# Substitutions in a nanobody against a DUF4902 protein

The target was a DUF4902 domain-containing protein from *Brevundimonas*.

Target sequence: MSTSAASLARLIAGELSVLTDDSVKLAVLNGLVDPRPITLDWEYGTPGQQFEGWVVFDHEAQSDTLIVYCEHGFGPLSPWGLVFATPRQGSRSMGMDSGWFRSFMEAFWDSHAATLLAESGQAESR

Starting nanobody, numbered sequentially along the chain: EVQLVESGGGLVQPGRSLTLSCAASGFIIEFNPMGWYRQAPGKQRELVAAILEEVTGYIDSVRGRFTISRDNAKNSIYLQMNSLRPEDTALYYCARLGALLFGEDSEDYWGQGTQVTVSS

Predicted structure:
């Protein structure tokens, strides 16, 4: 599996490029991070099976939210994971307590980060 | 070793233009969200403009007047500021966006700033 910072940046930028609301674009851009590795537990395989993913969005301090990229597990058609920044019971599961989406923006719109943006009155339309 | 060096600030009259530059070293800006913040006296630092790849975003008060751009070959970003107003007076910082939990990495990715003063 070959996933690079360049490829992730291009995927996310491609999704942002069709948005017309700059407050949404700025909120997303302000939470993006240099992709960093994260270990995710895969409950549906052999005992203790794990996959390496990439954190691309970090909103931990504000909403306990990470968005991660992982092509393993549920597969490359749903590689965008919405997970808690604080591990539950010492682990981060790809199954329970996470959501997996076809696109970065689907994960973002389902997140508490998007809820906070809407509450601030900065998201006018989607 | 990460460094961001801003330049291009100065004292200008209202209605004039300035171009700010930011040269980055120690990391590749091409694949990182980059932006310009400003801090006016007595105010909190605010994000003014951001860029990732070809995607840009601006706060309302500068949209249409300011343009952020990137030169990957020079590992630099720019802020073209047109139709400057007294309220644009501030210390302008170049930054790699993406806050981490403790803010220490954001401090590692800030420059010292370049002063823009708009006054008659």
């Amino acid at each position: 599996m070959s996933t690079s910072a360049a490829s992730l940046a291009r995927l996310i930028a491609g999704e942002l490029s069709v948005l017309t609301d700059d407050s949404v674009k700025l909120a997303v851009l302000n939470g993006l991070v240099d992709p960093r590795p994260i270990t995710l537990d895969w409950e549906y395989g052999t005992p203790g099976q794990q996959f390496e993913g990439w954190v691309v969005f970090d909103h931990e301090a504000q909403s306990d939210t990470l968005i991660v990229y992982c092509e393993h597990g549920f597969g490359p058609l749903s590689p965008w994971g919405l997970v808690f920044a604080t591990p539950r019971q010492g682990s981060r599961s790809m199954g329970m307590d996470s959501g997996w989406f076809r696109s970065f923006m689907e994960a973002f719109w389902d997140s508490h980060a998007a809820t906070l943006l809407a509450e601030s009155g900065q998201a006018e339309s989607r | 070793e990460v460094q961001l060096v801003e330049s291009g600030g100065g004292l200008v009259q209202p209605g004039r233009s300035l171009t700010l530059s930011c040269a980055a070293s120690g990391f590749i800006i091409e694949f990182n969200p980059m932006g310009w913040y400003r801090q006016a006296p007595g105010k909190q630092r605010e994000l003014v403009a951001a860029i990732l790849e070809e995607v840009t975003g601006y706060i309302d008060s500068v949209r249409g007047r300011f343009t952020i751009s990137r030169d990957n070959a020079k590992n630099s970003i720019y802020l073209q500021m047109n139709s400057l107003r007294p309220e644009d007076t501030a210390l302008y910082y170049c930054a790699r966006l993406g806050a981490l939990l403790f803010g220490e990495d954001s401090e590692d990715y800030w420059g010292q700033g370049t002063q823009v003063t708009v006054s008659s």

All structures and binding outcomes described here were computed predictions, not measurements.

## CDR2 and the target's helices

The predicted consequence of L52R was a large loss of binding. In the parent sequence, binder Leu52 lay against target Ala13 and Leu29, whereas the arginine mutant could not be placed reliably on the target. A long, charged side chain was probably a poor match for these nonpolar helix residues.

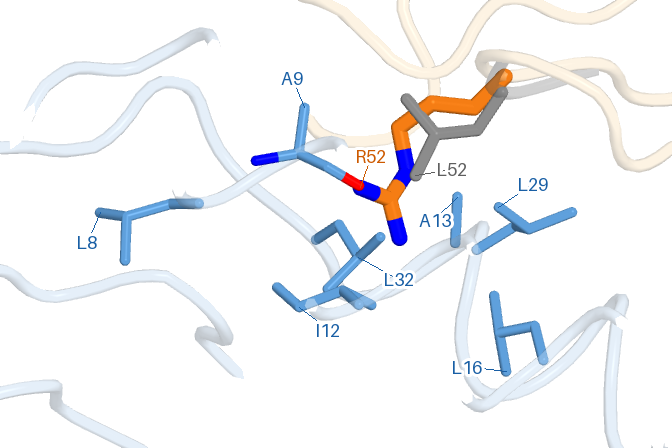
L52R is overlaid on the parent pose near target Ala13 and Leu29, with the old side chain in gray, the new one in orange and target residues in blue. Throughout, dashed lines are the polar contacts of just the one model drawn; the discussion ignores those that don't recur across predictions.

The modeled complex suggested that Y58R left binding about the same, and the substitution was not kept. Binder Tyr58 had hydrogen-bonded through its backbone to target Asp22, and Arg58 formed a salt bridge with that residue instead. One polar interaction apparently replaced another with little net benefit.

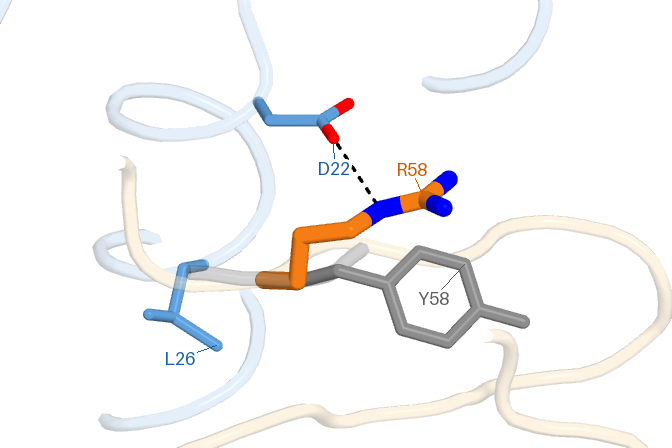
Y58R is shown with target Asp22 and Leu26.

All told, the G57Y mutant was predicted to bind far more weakly than the parent sequence. Binder Gly57 had only grazed target Asp22 and Leu26, and with tyrosine there the complex had no dependable arrangement. The space beside the target helix was likely too shallow for an aromatic ring.

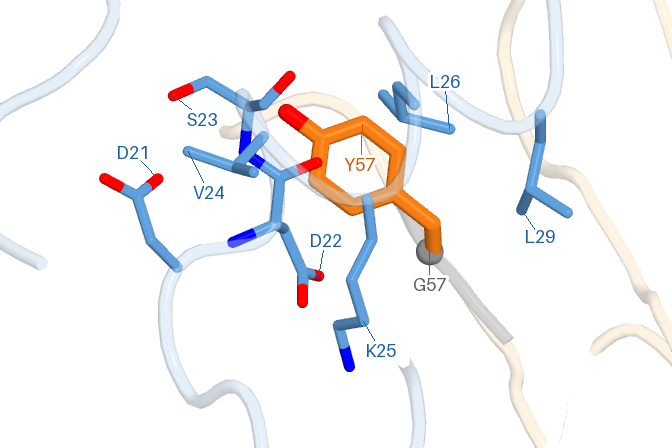
G57Y is overlaid on the parent pose beside target Asp22, Lys25, Leu26 and their neighbors.

G57S was also computed to be unfavorable for binding, though less severely. The glancing contacts of the binder's glycine gave way to an uncertain pose. Serine is small, so bulk was a less convincing explanation here; its hydroxyl may have been costly to bury near target Leu26.

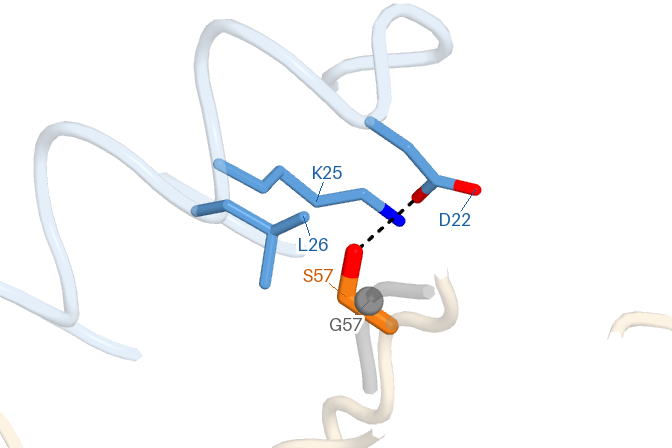
G57S is shown with target Asp22, Lys25 and Leu26.

With A50R, the binder was expected to hold the target much less firmly. Binder Ala50 had rested on target Leu29, but the mutant gave no trustworthy complex. Arginine presumably brought too much volume and charge to a nonpolar spot that a methyl group had occupied.

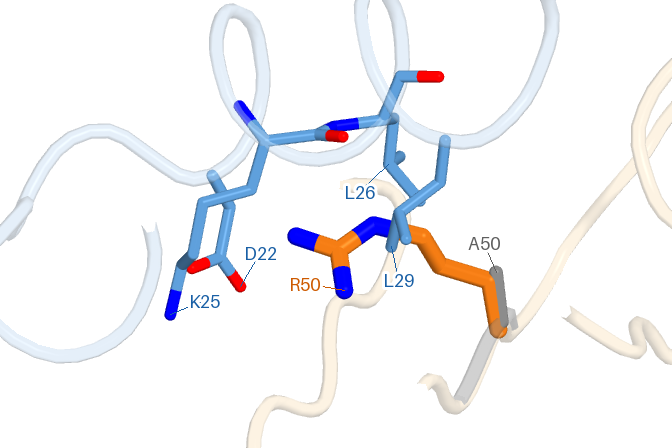
A50R is overlaid on the parent pose near target Lys25, Leu26 and Leu29.

For V55T, the modeled effect on complex formation was a loss. Binder Val55 had nestled among target Ala13, Leu16 and Ser17, while the placement of the mutant was doubtful. Threonine has nearly the shape of valine, with a hydroxyl in place of one methyl, which suggested that hydrophobic character mattered at this site.

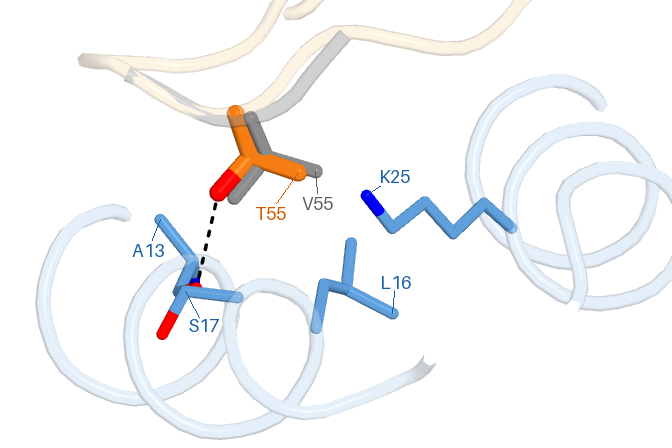
V55T is shown with target Ala13, Leu16, Ser17 and Lys25.

Modeling indicated that Y58S greatly loosened binding relative to the parent sequence, which was still the starting design. No reliable pose remained. The hydrogen bond from binder Tyr58 to target Asp22 used the backbone, so it did not readily explain the loss. Since arginine had been tolerated, the position may have needed a large side chain to cover the target or support the loop.

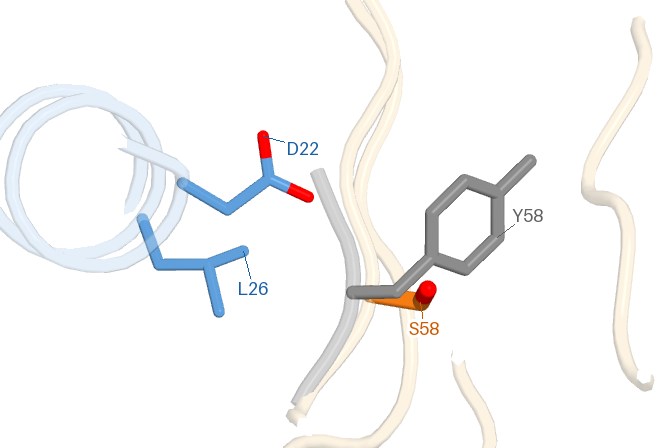
Y58S is overlaid on the parent pose beside target Asp22 and Leu26.

Overall, the G57A mutant was predicted to bind far more strongly, and it became the parent sequence. Where glycine had hardly reached the target, binder Ala57 packed against target Asp22, Lys25 and Leu26. The gain came despite the loss of the contact between binder Ala50 and target Leu29, and of the hydrogen bond from the backbone of binder Thr56 to target Lys25. A methyl group probably filled the shallow space without the bulk of tyrosine or the polarity of serine, and it may also have stiffened the backbone.

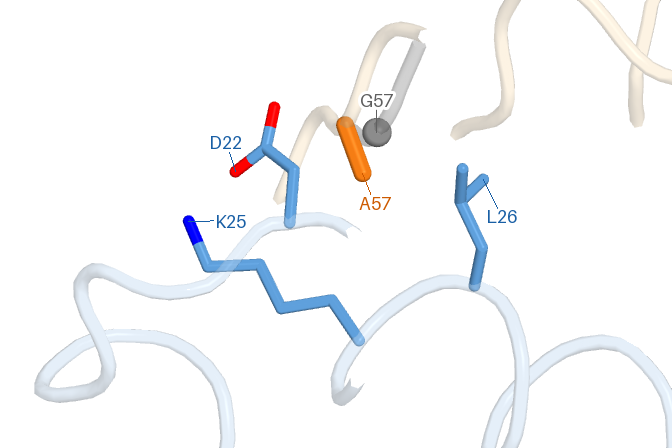
G57A is shown with target Asp22, Lys25 and Leu26.

## CDR3, CDR1 and the target segment from Leu29 to Asp34

L97F was unfavorable for predicted binding and was not retained. Binder Phe97 touched target Leu29 and Asn30 just as leucine had, and binder Glu53 gained a contact with target Ala9. These contacts did not account for the decline, although the rigid ring may have fitted less comfortably.

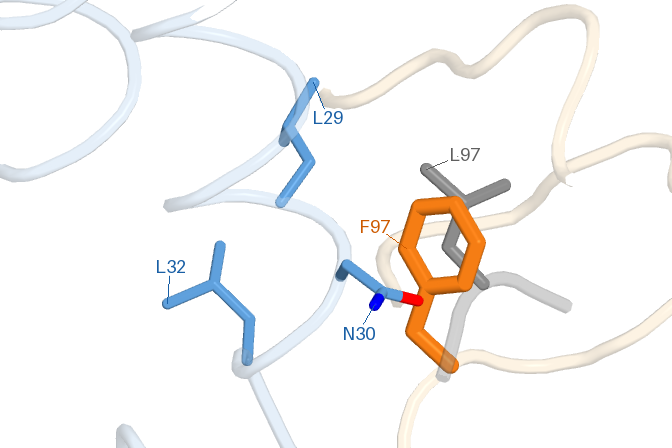
L97F is shown with target Leu29, Asn30 and Leu32.

With N32K in CDR1, the modeled binder held the target more firmly, and the substitution was carried forward. Binder Asn32 had only brushed Asp34 in a target loop, whereas the longer lysine lay against it, bringing a positive charge near an acidic group. Elsewhere, binder Phe31 reached target Ala9, binder Ala50 regained target Leu29, and the backbones of binder Gly98 and target Asn30 formed a hydrogen bond. The benefit may therefore have come from a broader settling of the interface.

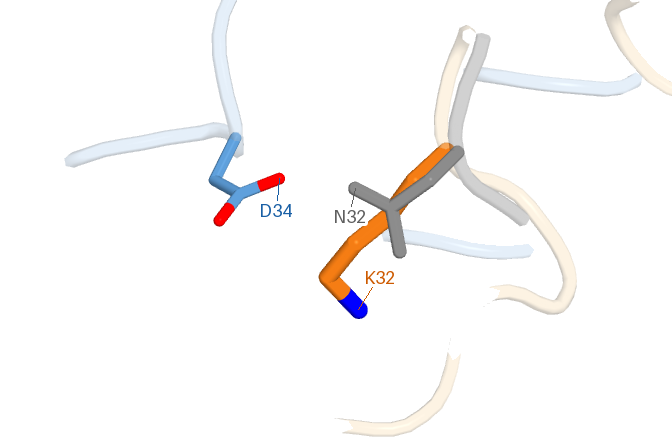
N32K is shown with target Asp34.

D105S made no appreciable difference to computed complex formation, so the parent sequence stayed as it was. Neither aspartate nor serine at this binder CDR3 position made lasting contact with the target, which probably explained the tolerance. Binder Lys32 lost its packing against target Asp34 at no evident cost.

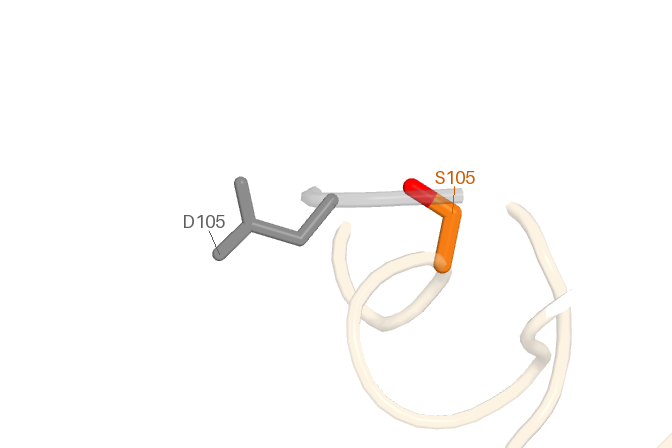
D105S is shown with the parent overlaid on the mutant pose and no target residue near enough to draw.

The modeled complex suggested that L97A tightened binding, and this mutant became the parent sequence. Binder Ala97 kept leucine's contact with target Leu29 but no longer touched target Asn30, which also lost its contacts with binder framework residues Tyr37 and Leu47. In exchange, binder Lys32 went from packing against target Asp34 to forming a salt bridge with it. New hydrogen bonds joined binder Arg96 to the backbone of target Leu32, and the backbone of binder Gly98 to target Asn30. The smaller side chain plausibly let its neighbors settle closer to the target.

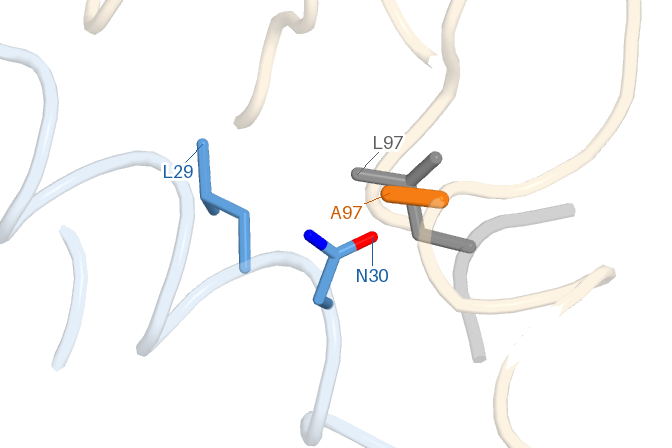
L97A is shown with target Leu29 and Asn30.

On balance, the A97Y mutant was expected to bind more weakly, and alanine was retained. Binder Tyr97 left target Leu29 to lie against target Val33 and Asp34, hydrogen-bonding to the latter. Binder Tyr37 and Leu47 recovered their contacts with target Asn30, but the hydrogen bonds just gained by binder Arg96 and Gly98 disappeared. Together with the leucine and phenylalanine results, this implied that bulk here cost more than its own contacts repaid.

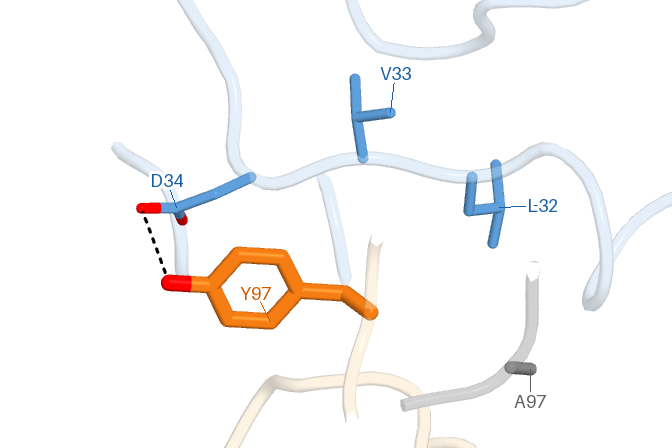
A97Y is shown near target Leu32, Val33 and Asp34, with the parent overlaid on the mutant pose.

## Contact positions in CDR2 and CDR1

A57K was predicted to be strongly unfavorable for binding. The binder adopted a different pose, in which Lys57 left alanine's site at target Asp22, Lys25 and Leu26. It instead touched target Glu43 and Tyr44 and hydrogen-bonded to the backbone of that glutamate. Like tyrosine, lysine was probably too large for the original site.

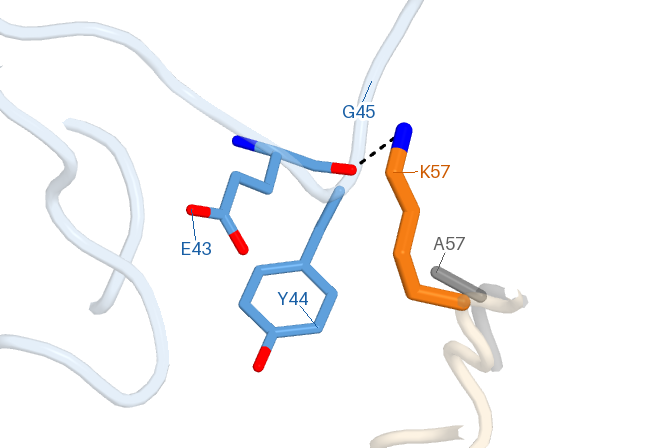
A57K is shown near target Glu43, Tyr44 and Gly45, with the parent overlaid on the mutant pose.

With L52H, the binder was computed to hold the target far less firmly. Binder His52 still touched target Leu29, but it met target Ala9 in place of Ala13. Histidine is much closer to leucine in size than arginine is, so the two losses together pointed to a preference for an aliphatic, nonpolar side chain.

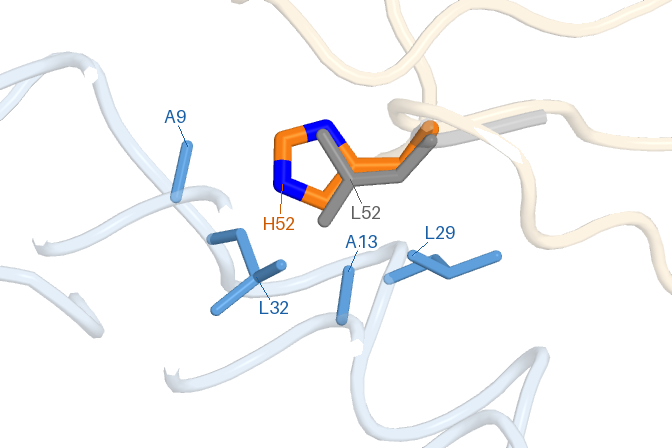
L52H is shown with target Ala9, Ala13, Leu29 and Leu32.

The predicted result of K32V was essentially no change in binding, and lysine was kept. Binder Lys32 had formed a salt bridge with target Asp34, which valine scarcely reached. The salt bridge thus appeared dispensable, and charge pairing alone was unlikely to explain the earlier advantage of lysine over asparagine.

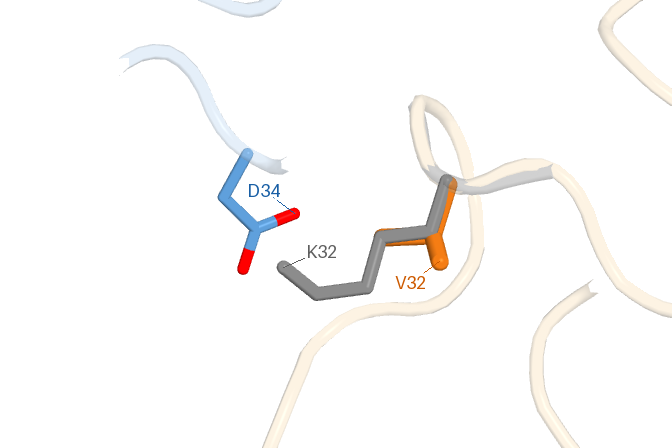
K32V is shown with target Asp34.

## The interface as a whole

The best design carried N32K, G57A and L97A, and it was predicted to bind far more strongly than the starting nanobody, with a confidently modeled interface.

Final sequence: EVQLVESGGGLVQPGRSLTLSCAASGFIIEFKPMGWYRQAPGKQRELVAAILEEVTAYIDSVRGRFTISRDNAKNSIYLQMNSLRPEDTALYYCARAGALLFGEDSEDYWGQGTQVTVSS

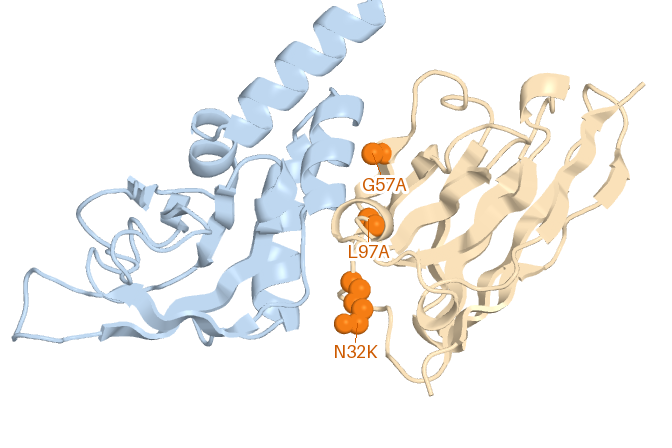
The final complex is shown with the target in pale blue, the binder in pale orange and the side chains introduced by N32K, G57A and L97A as orange spheres.

The predictions favored a closely fitted, largely nonpolar CDR2 against the target's helices. This meant binder Leu52 on target Ala13 and Leu29, binder Val55 on target Ala13, Leu16 and Ser17, and binder Ala50 on target Leu29. At binder position 57, facing target Asp22, Lys25 and Leu26, alanine outperformed glycine and every larger residue tried. Binder position 58 appeared to need a large side chain, with tyrosine and arginine serving about equally.

Along target residues 29 to 34, the predictions favored a small side chain at binder position 97, flanked by the polar contacts of binder Arg96 and Gly98. Binder position 32 accepted either lysine or valine. Other contacts in the final model were not tested by substitution, including the salt bridge from binder Arg63 to target Asp22 and the packing of binder Phe102 against target Gly31, Val33 and Asp58.

The choices to avoid, according to the predictions, were charged or polar side chains at binder positions 50, 52, 55 and 57, bulky ones at 57 and 97, and shortening position 58 to serine. A new salt bridge or hydrogen bond did not by itself ensure stronger predicted binding, and matching each side chain's size and polarity to its site was the better guide.